# Substitutions in a minibinder for a Flavobacterium protein

The starting design is a 71-residue minibinder that lays its second and third helices against a mostly helical face of its target, an S-adenosylmethionine decarboxylase family protein from Flavobacterium. Every structure and binding change here is computed, not measured.

Target sequence: MDLPPYSPGLHKLVTLHVGEISKLTNSRGFVAVTNSILKKHELEKVGVAVHDFENESFTISYCLKESHICIHTWPEYNLLNLDVYLQDVEKVRAIIVDYIEYFEAEVIKDFEITR

Starting binder: QLTIAEFRAIVEQFLAADGESDEDDRDDAYFVLIMLDLVERTGRPLSPTQLELAEIAAEGLLEAIERKRQQ

Structure prediction before any mutation:
């Protein structure tokens, strides 16, 4: 069987403003919602690194079977940076919407890289 | 179909039995609780996306409860 042609994926990077600061200091909440998001999109995590800082901000990196999700929160600015990369472009966009809804966020910056 | 009050009771009972559940099952329970608390705090229904994510977690939680009952 011949290998299909490489189809570029999407790396979407967003900065979100989040009014409810408690979600920016709750790494367990992010892990919990991510569990549902991965199930919804039929994605498999193969590893996760979680770090909580003393000011309760957090950073998380997910290794997925198909790529990755990363977040870093800045509670002192009511901001987070989130990036999602997958070969399935529509899933990347849908996942960003899922997180925007969880965080009840306003999009401040939105950047896409096809790769 | 379960009501919001029935889901909250199930979630609270599951979390109170802490220590025998898989981490993913506990995350499902925790997410359902977050969404129930959001509804109570705001007085508004979940958005369609929030509801879909909450239902996925609730289904996982209900499956976990059934597995535990069969052991």
């Amino acid at each position: 069987m011949d290998l299909p042609p490489y189809s570029p994926g999407l790396h979407k990077l967003v900065t979100l403003h989040v009014g409810e600061i408690s979600k920016l200091t709750n790494s367990r909440g992010f892990v919990a919602v991510t569990n549902s998001i991965l199930k919804k999109h039929e994605l498999e995590k193969v590893g996760v690194a979680v770090h909580d800082f003393e000011n309760e901000s957090f950073t998380i990196s997910y290794c997925l079977k198909e790529s990755h999700i990363c977040i870093h929160t800045w509670p002192e600015y009511n901001l987070l940076n989130l990036d999602v990369y997958l070969q399935d472009v529509e899933k990347v966009r849908a996942i960003i919407v899922d997180y925007i809804e969880y965080f009840e966020a306003e999009v401040i910056k939105d950047f896409e890289i096809t790769r | 179909q379960l009501t919001i009050a029935e889901f909250r009771a199930i979630v609270e009972q599951f979390l109170a039995a802490d220590g025998e559940s898989d981490e993913d099952d506990r995350d499902d329970a925790y997410f359902v609780l977050i969404m129930l608390d959001l509804v109570e705090r705001t007085g508004r229904p979940l958005s369609p996306t929030q509801l879909e994510l909450a239902e996925i977690a609730a289904e996982g939680l209900l499956e976990a409860i059934e597995r535990k009952r069969q052991q």

Binder Phe31 rests on target Ala32, Val33 and Tyr102, while binder Leu53 and Ile56 gather around target Ser36. Salt bridges and hydrogen bonds surround this patch. Each mutant is compared with its parent, the best design so far.

## 1. Q50N/L53F

Binder Gln50 hydrogen-bonds to the backbone of target Glu101, and binder Leu53 lies against target Ser36, Ile37 and Asp98. Does Q50N/L53F make this a weaker binder?

Yes, predicted binding is weaker. Asn50 has no lasting contact, while Phe53 keeps leucine's partners and adds target Val33. The lost hydrogen bond or the bulkier ring could be responsible.

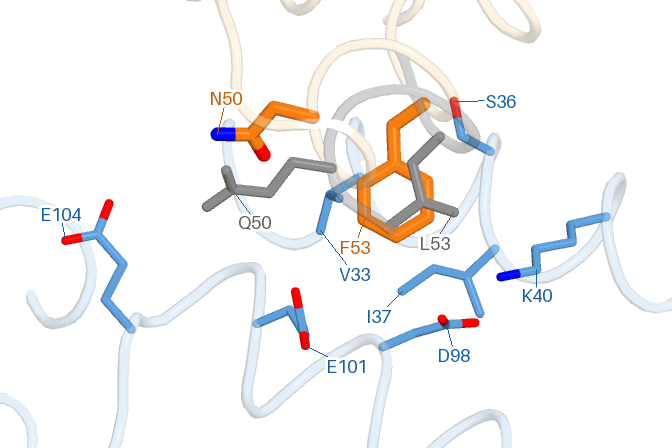
Q50N/L53F, with old side chains gray and new ones orange, near target Val33, Ser36, Ile37, Asp98 and Glu101 in blue. Each close-up shows one of several predicted models, with close polar atoms joined by dashes; the discussion ignores those that don't recur across predictions.

## 2. L53V

Besides packing against the target, binder Leu53 makes a backbone hydrogen bond to target Ser36. Would L53V strengthen the binder's grip?

No, the modelled grip is far weaker, and the binder cannot be placed reliably. Valine is shorter and branches next to the backbone, so it may lose reach and suit the helix less well.

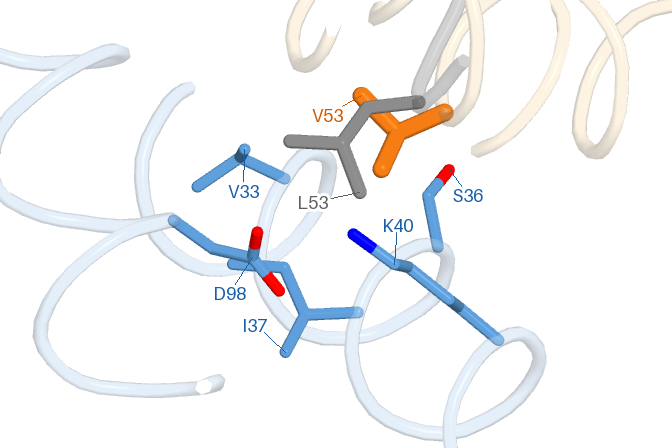
L53V near target Val33, Ser36, Ile37, Lys40 and Asp98.

## 3. Q50N

Binder Gln50 both touches and hydrogen-bonds to target Glu101. Does Q50N alone strengthen or weaken the complex?

It is predicted to do neither. Asn50 still touches that glutamate but loses the hydrogen bond. The bond therefore seems dispensable, which points to Phe53, alone or combined with Asn50, as the first mutant's problem.

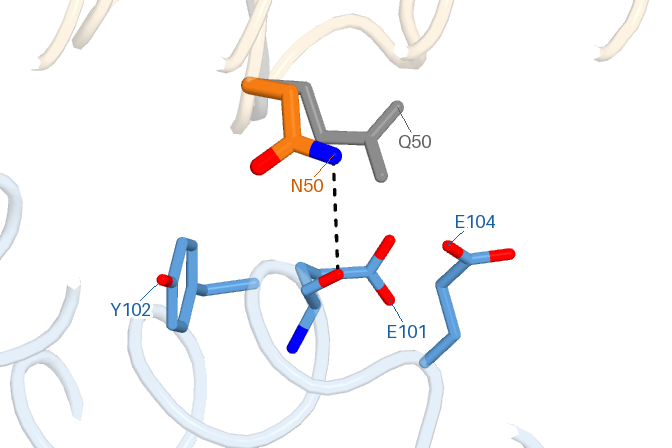
Q50N near target Glu101, Tyr102 and Glu104.

## 4. L38K/E52Y

Binder Leu38 touches target Glu104, and binder Glu52 forms a salt bridge with target Lys40. Does L38K/E52Y weaken binding?

No, computed binding is about the same. Lys38 forms a salt bridge with target Glu104, while Tyr52 only leans on target Lys40. One bridge may offset the other, or neither may matter much.

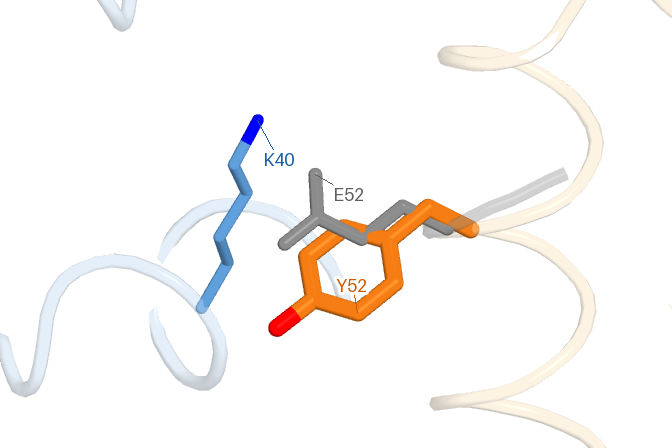
The E52Y substitution beside target Lys40.

## 5. E52D

Binder Glu52 lies along target Lys40 and pairs with its charge. Would shortening it with E52D tighten the grip?

No, predicted binding stays roughly where it was. Asp52 keeps the salt bridge without the packing, suggesting that length matters little here.

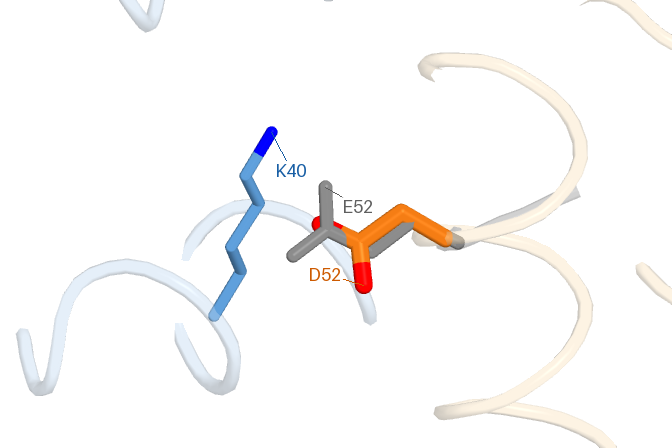
E52D beside target Lys40.

## 6. D27Y/S47T

Binder Asp27 touches target Ala32, and Ser47, in a binder loop, hydrogen-bonds to target Glu101. Does D27Y/S47T strengthen or weaken the complex?

It strengthens the modelled complex, and this mutant becomes the parent. Tyr27 spreads across target Arg28, Val31 and Ala32, while Thr47 keeps the hydrogen bond. Covering a largely nonpolar patch with a ring instead of a charge plausibly helps, but neither substitution is tested alone.

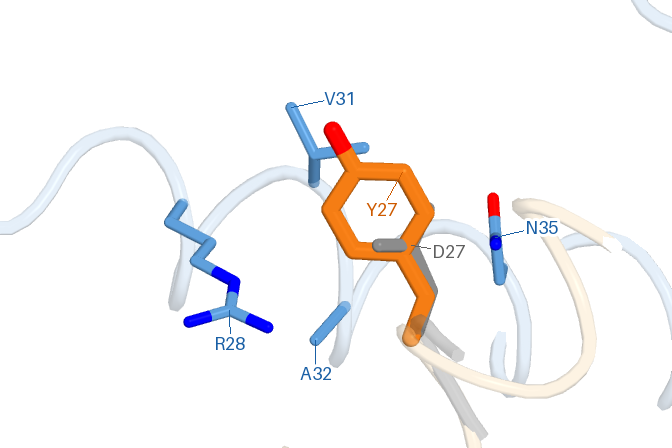
D27Y near target Arg28, Val31, Ala32 and Asn35.

## 7. A57V

Binder Ala57 only grazes target Ser36. Does A57V make this a weaker binder?

Yes, it is predicted to bind more weakly. Val57 presses on the serine, but binder Met35 loses contact with target Tyr102. The extra bulk may shift how the helices sit.

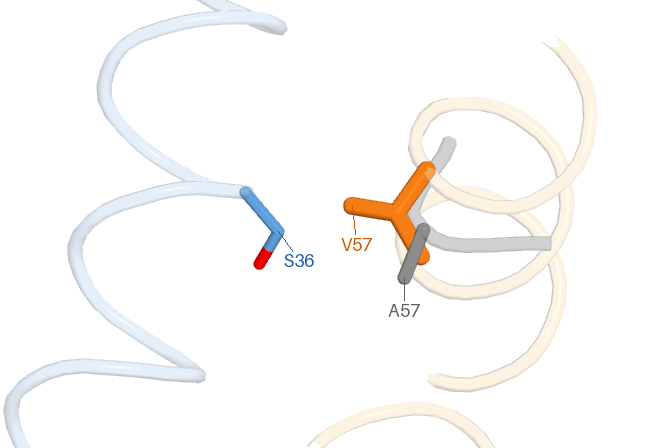
A57V beside target Ser36.

## 8. Y27R

Binder Tyr27 covers target Arg28, Val31 and Ala32. Would Y27R strengthen the grip?

No, predicted binding falls sharply, leaving no trustworthy arrangement of the complex. A positive charge probably sits badly on a nonpolar patch next to target Arg28.

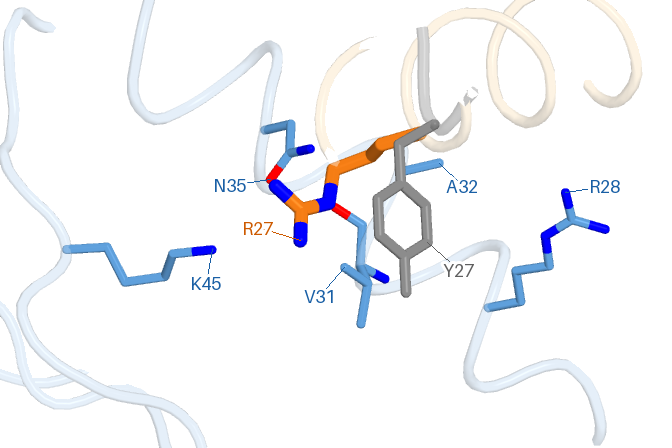
Y27R laid onto the parent's pose, near target Arg28, Val31, Ala32, Asn35 and Lys45.

## 9. L53V/A57W

Binder Leu53 nestles against target Ser36, Ile37 and Asp98, while binder Ala57 just brushes that serine. Does L53V/A57W strengthen or weaken the complex?

It greatly weakens the predicted complex, and the contacts are too uncertain to read. L53V alone already causes a large loss, so tryptophan offers no rescue, though its own effect is unknown.

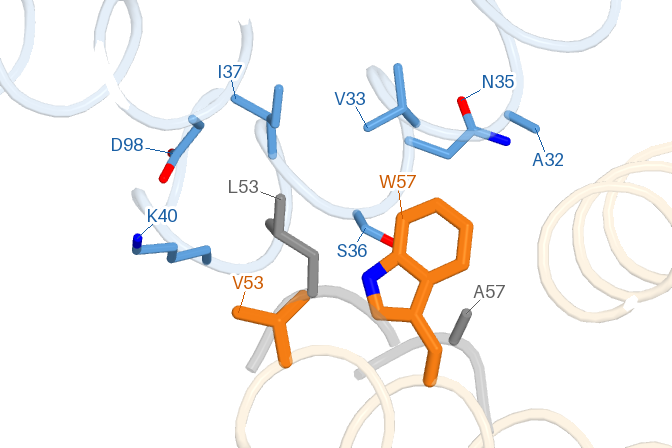
L53V/A57W laid onto the parent's pose, near target Ala32, Val33, Ser36, Ile37 and Asp98.

## 10. T49N

Binder Thr49 rests on target Asp98 and Glu101. Does T49N weaken binding?

No, expected binding is essentially unchanged. Asn49 gives up the aspartate but adds a hydrogen bond to the glutamate, perhaps an even trade.

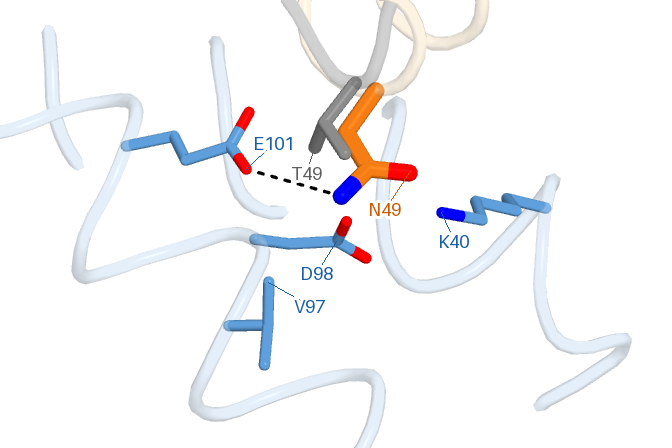
T49N near target Lys40, Val97, Asp98 and Glu101.

## 11. E12D

Glu12, in the binder's first helix, makes no consistent contact with the target. Would E12D strengthen the grip?

Yes, computed binding improves, and Asp12 is carried forward. It makes no consistent contact either. Elsewhere, binder Asp24 gains a salt bridge with target Lys45, and binder Arg26 no longer sits close to the like charge of target Arg28. These shifts could help, but the contacts do not explain how E12D would cause them.

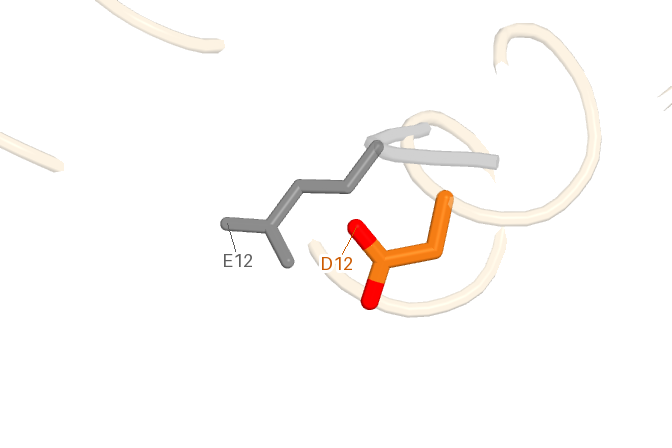
E12D, with the earlier binder laid onto the mutant's pose and no target residue close enough to draw.

## 12. Y27H

The ring of binder Tyr27 lies over target Arg28, Val31 and Ala32. Does Y27H strengthen or weaken the complex?

Neither, by prediction. His27 touches target Val31 and Asn35, so a smaller, mostly neutral ring appears sufficient.

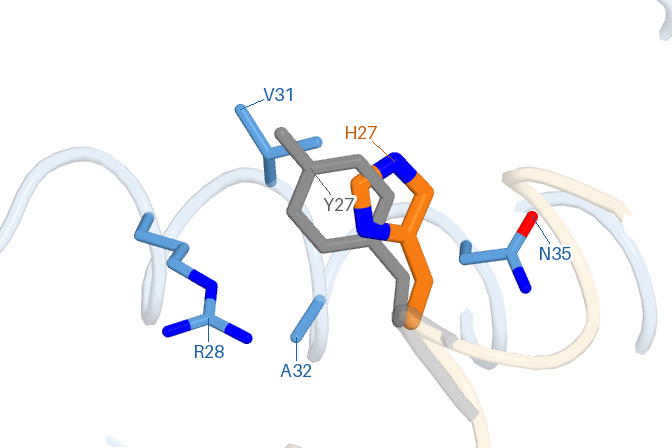
Y27H near target Arg28, Val31, Ala32 and Asn35.

## 13. Y27L

The parent still has Tyr27 against target Arg28, Val31 and Ala32. Does removing the ring with Y27L make it a weaker binder?

No, modelled binding holds about level. Leu27 covers the same residues, and binder Glu23 gains a salt bridge with target Arg28. Taken together, the mutants at this position suggest that uncharged packing matters more than aromaticity.

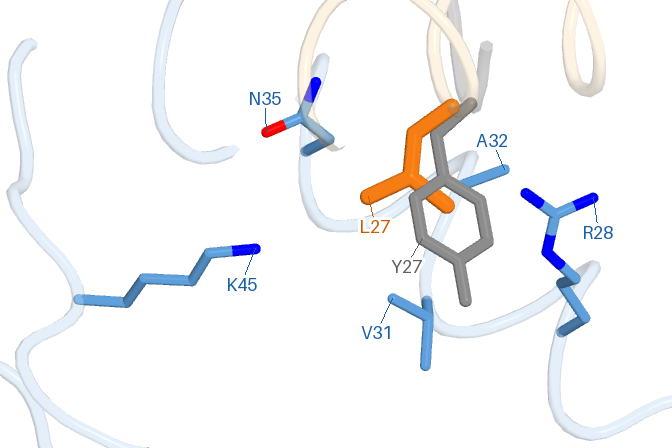
Y27L near target Arg28, Val31, Ala32, Asn35 and Lys45.

## 14. L38Q

In the current parent, Leu38 scarcely reaches target Glu104. Would L38Q strengthen the grip?

Yes, predicted binding strengthens, and this mutant becomes the parent. Gln38 hydrogen-bonds to target Lys23 and settles against target Glu104. A neutral amide probably suits these opposite charges better than leucine does. The lysine tried earlier, alongside E52Y, could complement only one of them.

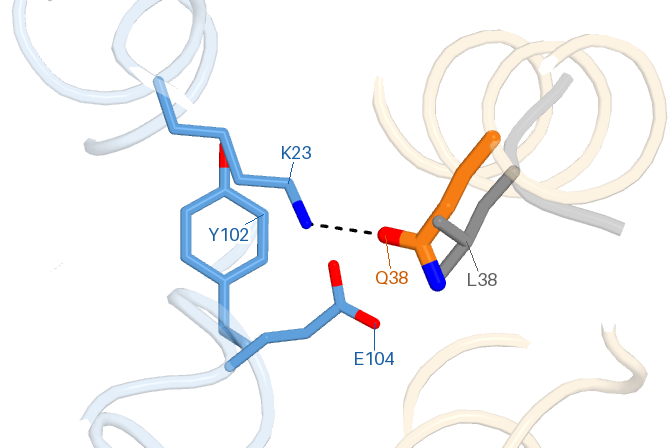
L38Q near target Lys23, Tyr102 and Glu104.

## 15. Y30V

Binder Tyr30 touches target Asn26, Arg28 and Gly29, and hydrogen-bonds to the asparagine. Does Y30V strengthen or weaken the complex?

It does neither in the computed result. Val30 trades all those contacts for one with target Ala32. Either the new packing compensates, or tyrosine contributes less than its contacts suggest.

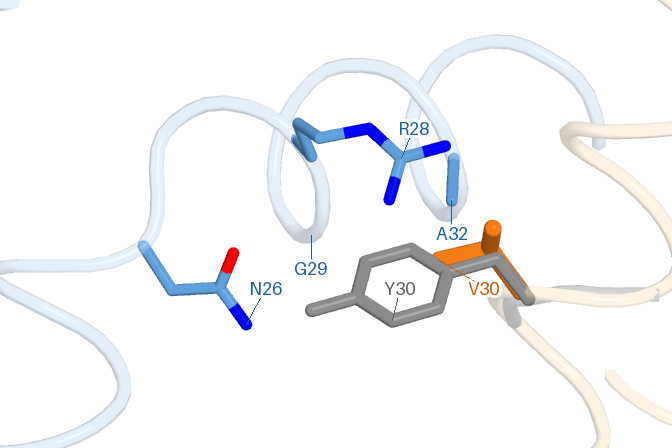
Y30V near target Asn26, Arg28, Gly29 and Ala32.

## 16. D24S/L53M

Binder Asp24 now only skims target Asn35 and Lys45, while binder Leu53 remains against target Ser36, Ile37 and Asp98. Does D24S/L53M weaken binding?

No, predicted binding is about the same. Ser24 hydrogen-bonds to target Asn35, and Met53 keeps leucine's contacts while adding target Val33. Flexible methionine may fit where valine is too short and phenylalanine too bulky, although Ser24 could be masking a cost.

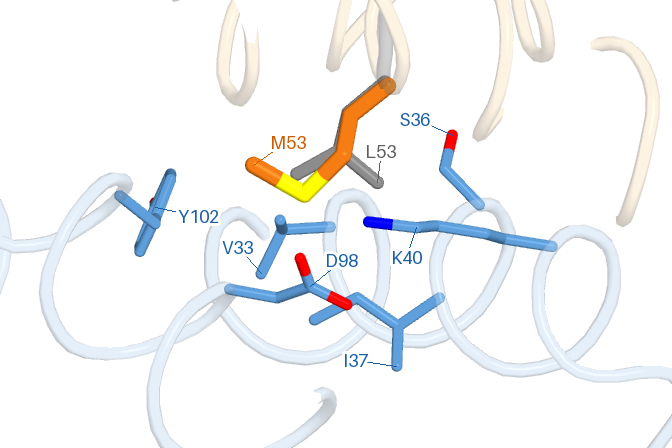
L53M near target Val33, Ser36, Ile37, Asp98 and Tyr102.

## What this target wants from a binder

The best design carries E12D/D27Y/L38Q/S47T and is predicted to bind far more strongly than the starting design, with a confidently modelled interface.

Final binder: QLTIAEFRAIVDQFLAADGESDEDDRYDAYFVLIMLDQVERTGRPLTPTQLELAEIAAEGLLEAIERKRQQ

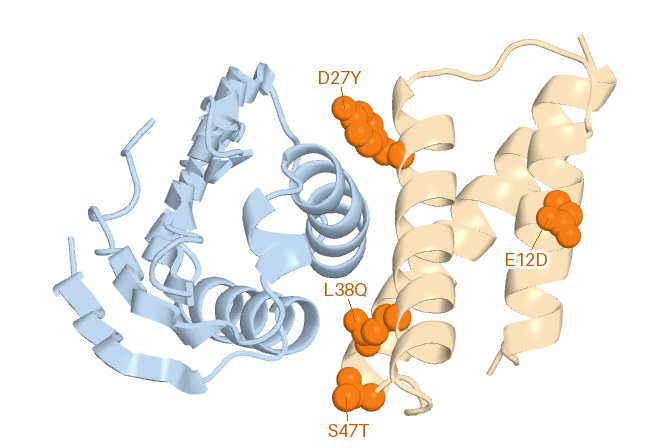
The final complex, with the target pale blue, the binder pale orange and the substituted side chains as orange spheres.

The predictions favor a nonpolar center laid along the target helix that runs from Arg28 to Lys40. Binder position 53 does well with leucine, and possibly methionine, while position 57 prefers alanine to valine. Binder position 27 wants an uncharged side chain such as tyrosine, leucine or histidine over target Val31. Binder Phe31, Ile34, Met35 and Ile56 complete the packing, though none is varied here.

At the rim, the predictions favor glutamine at binder position 38, near target Lys23 and Glu104. Binder Thr47 keeps a hydrogen bond to target Glu101, and binder Asp12 helps for reasons that remain unclear. Binder positions 30, 49, 50 and 52 tolerate the single substitutions tried.

The predictions argue most strongly against valine at binder position 53 and arginine at 27, and also against added bulk at 57 and, probably, phenylalanine at 53.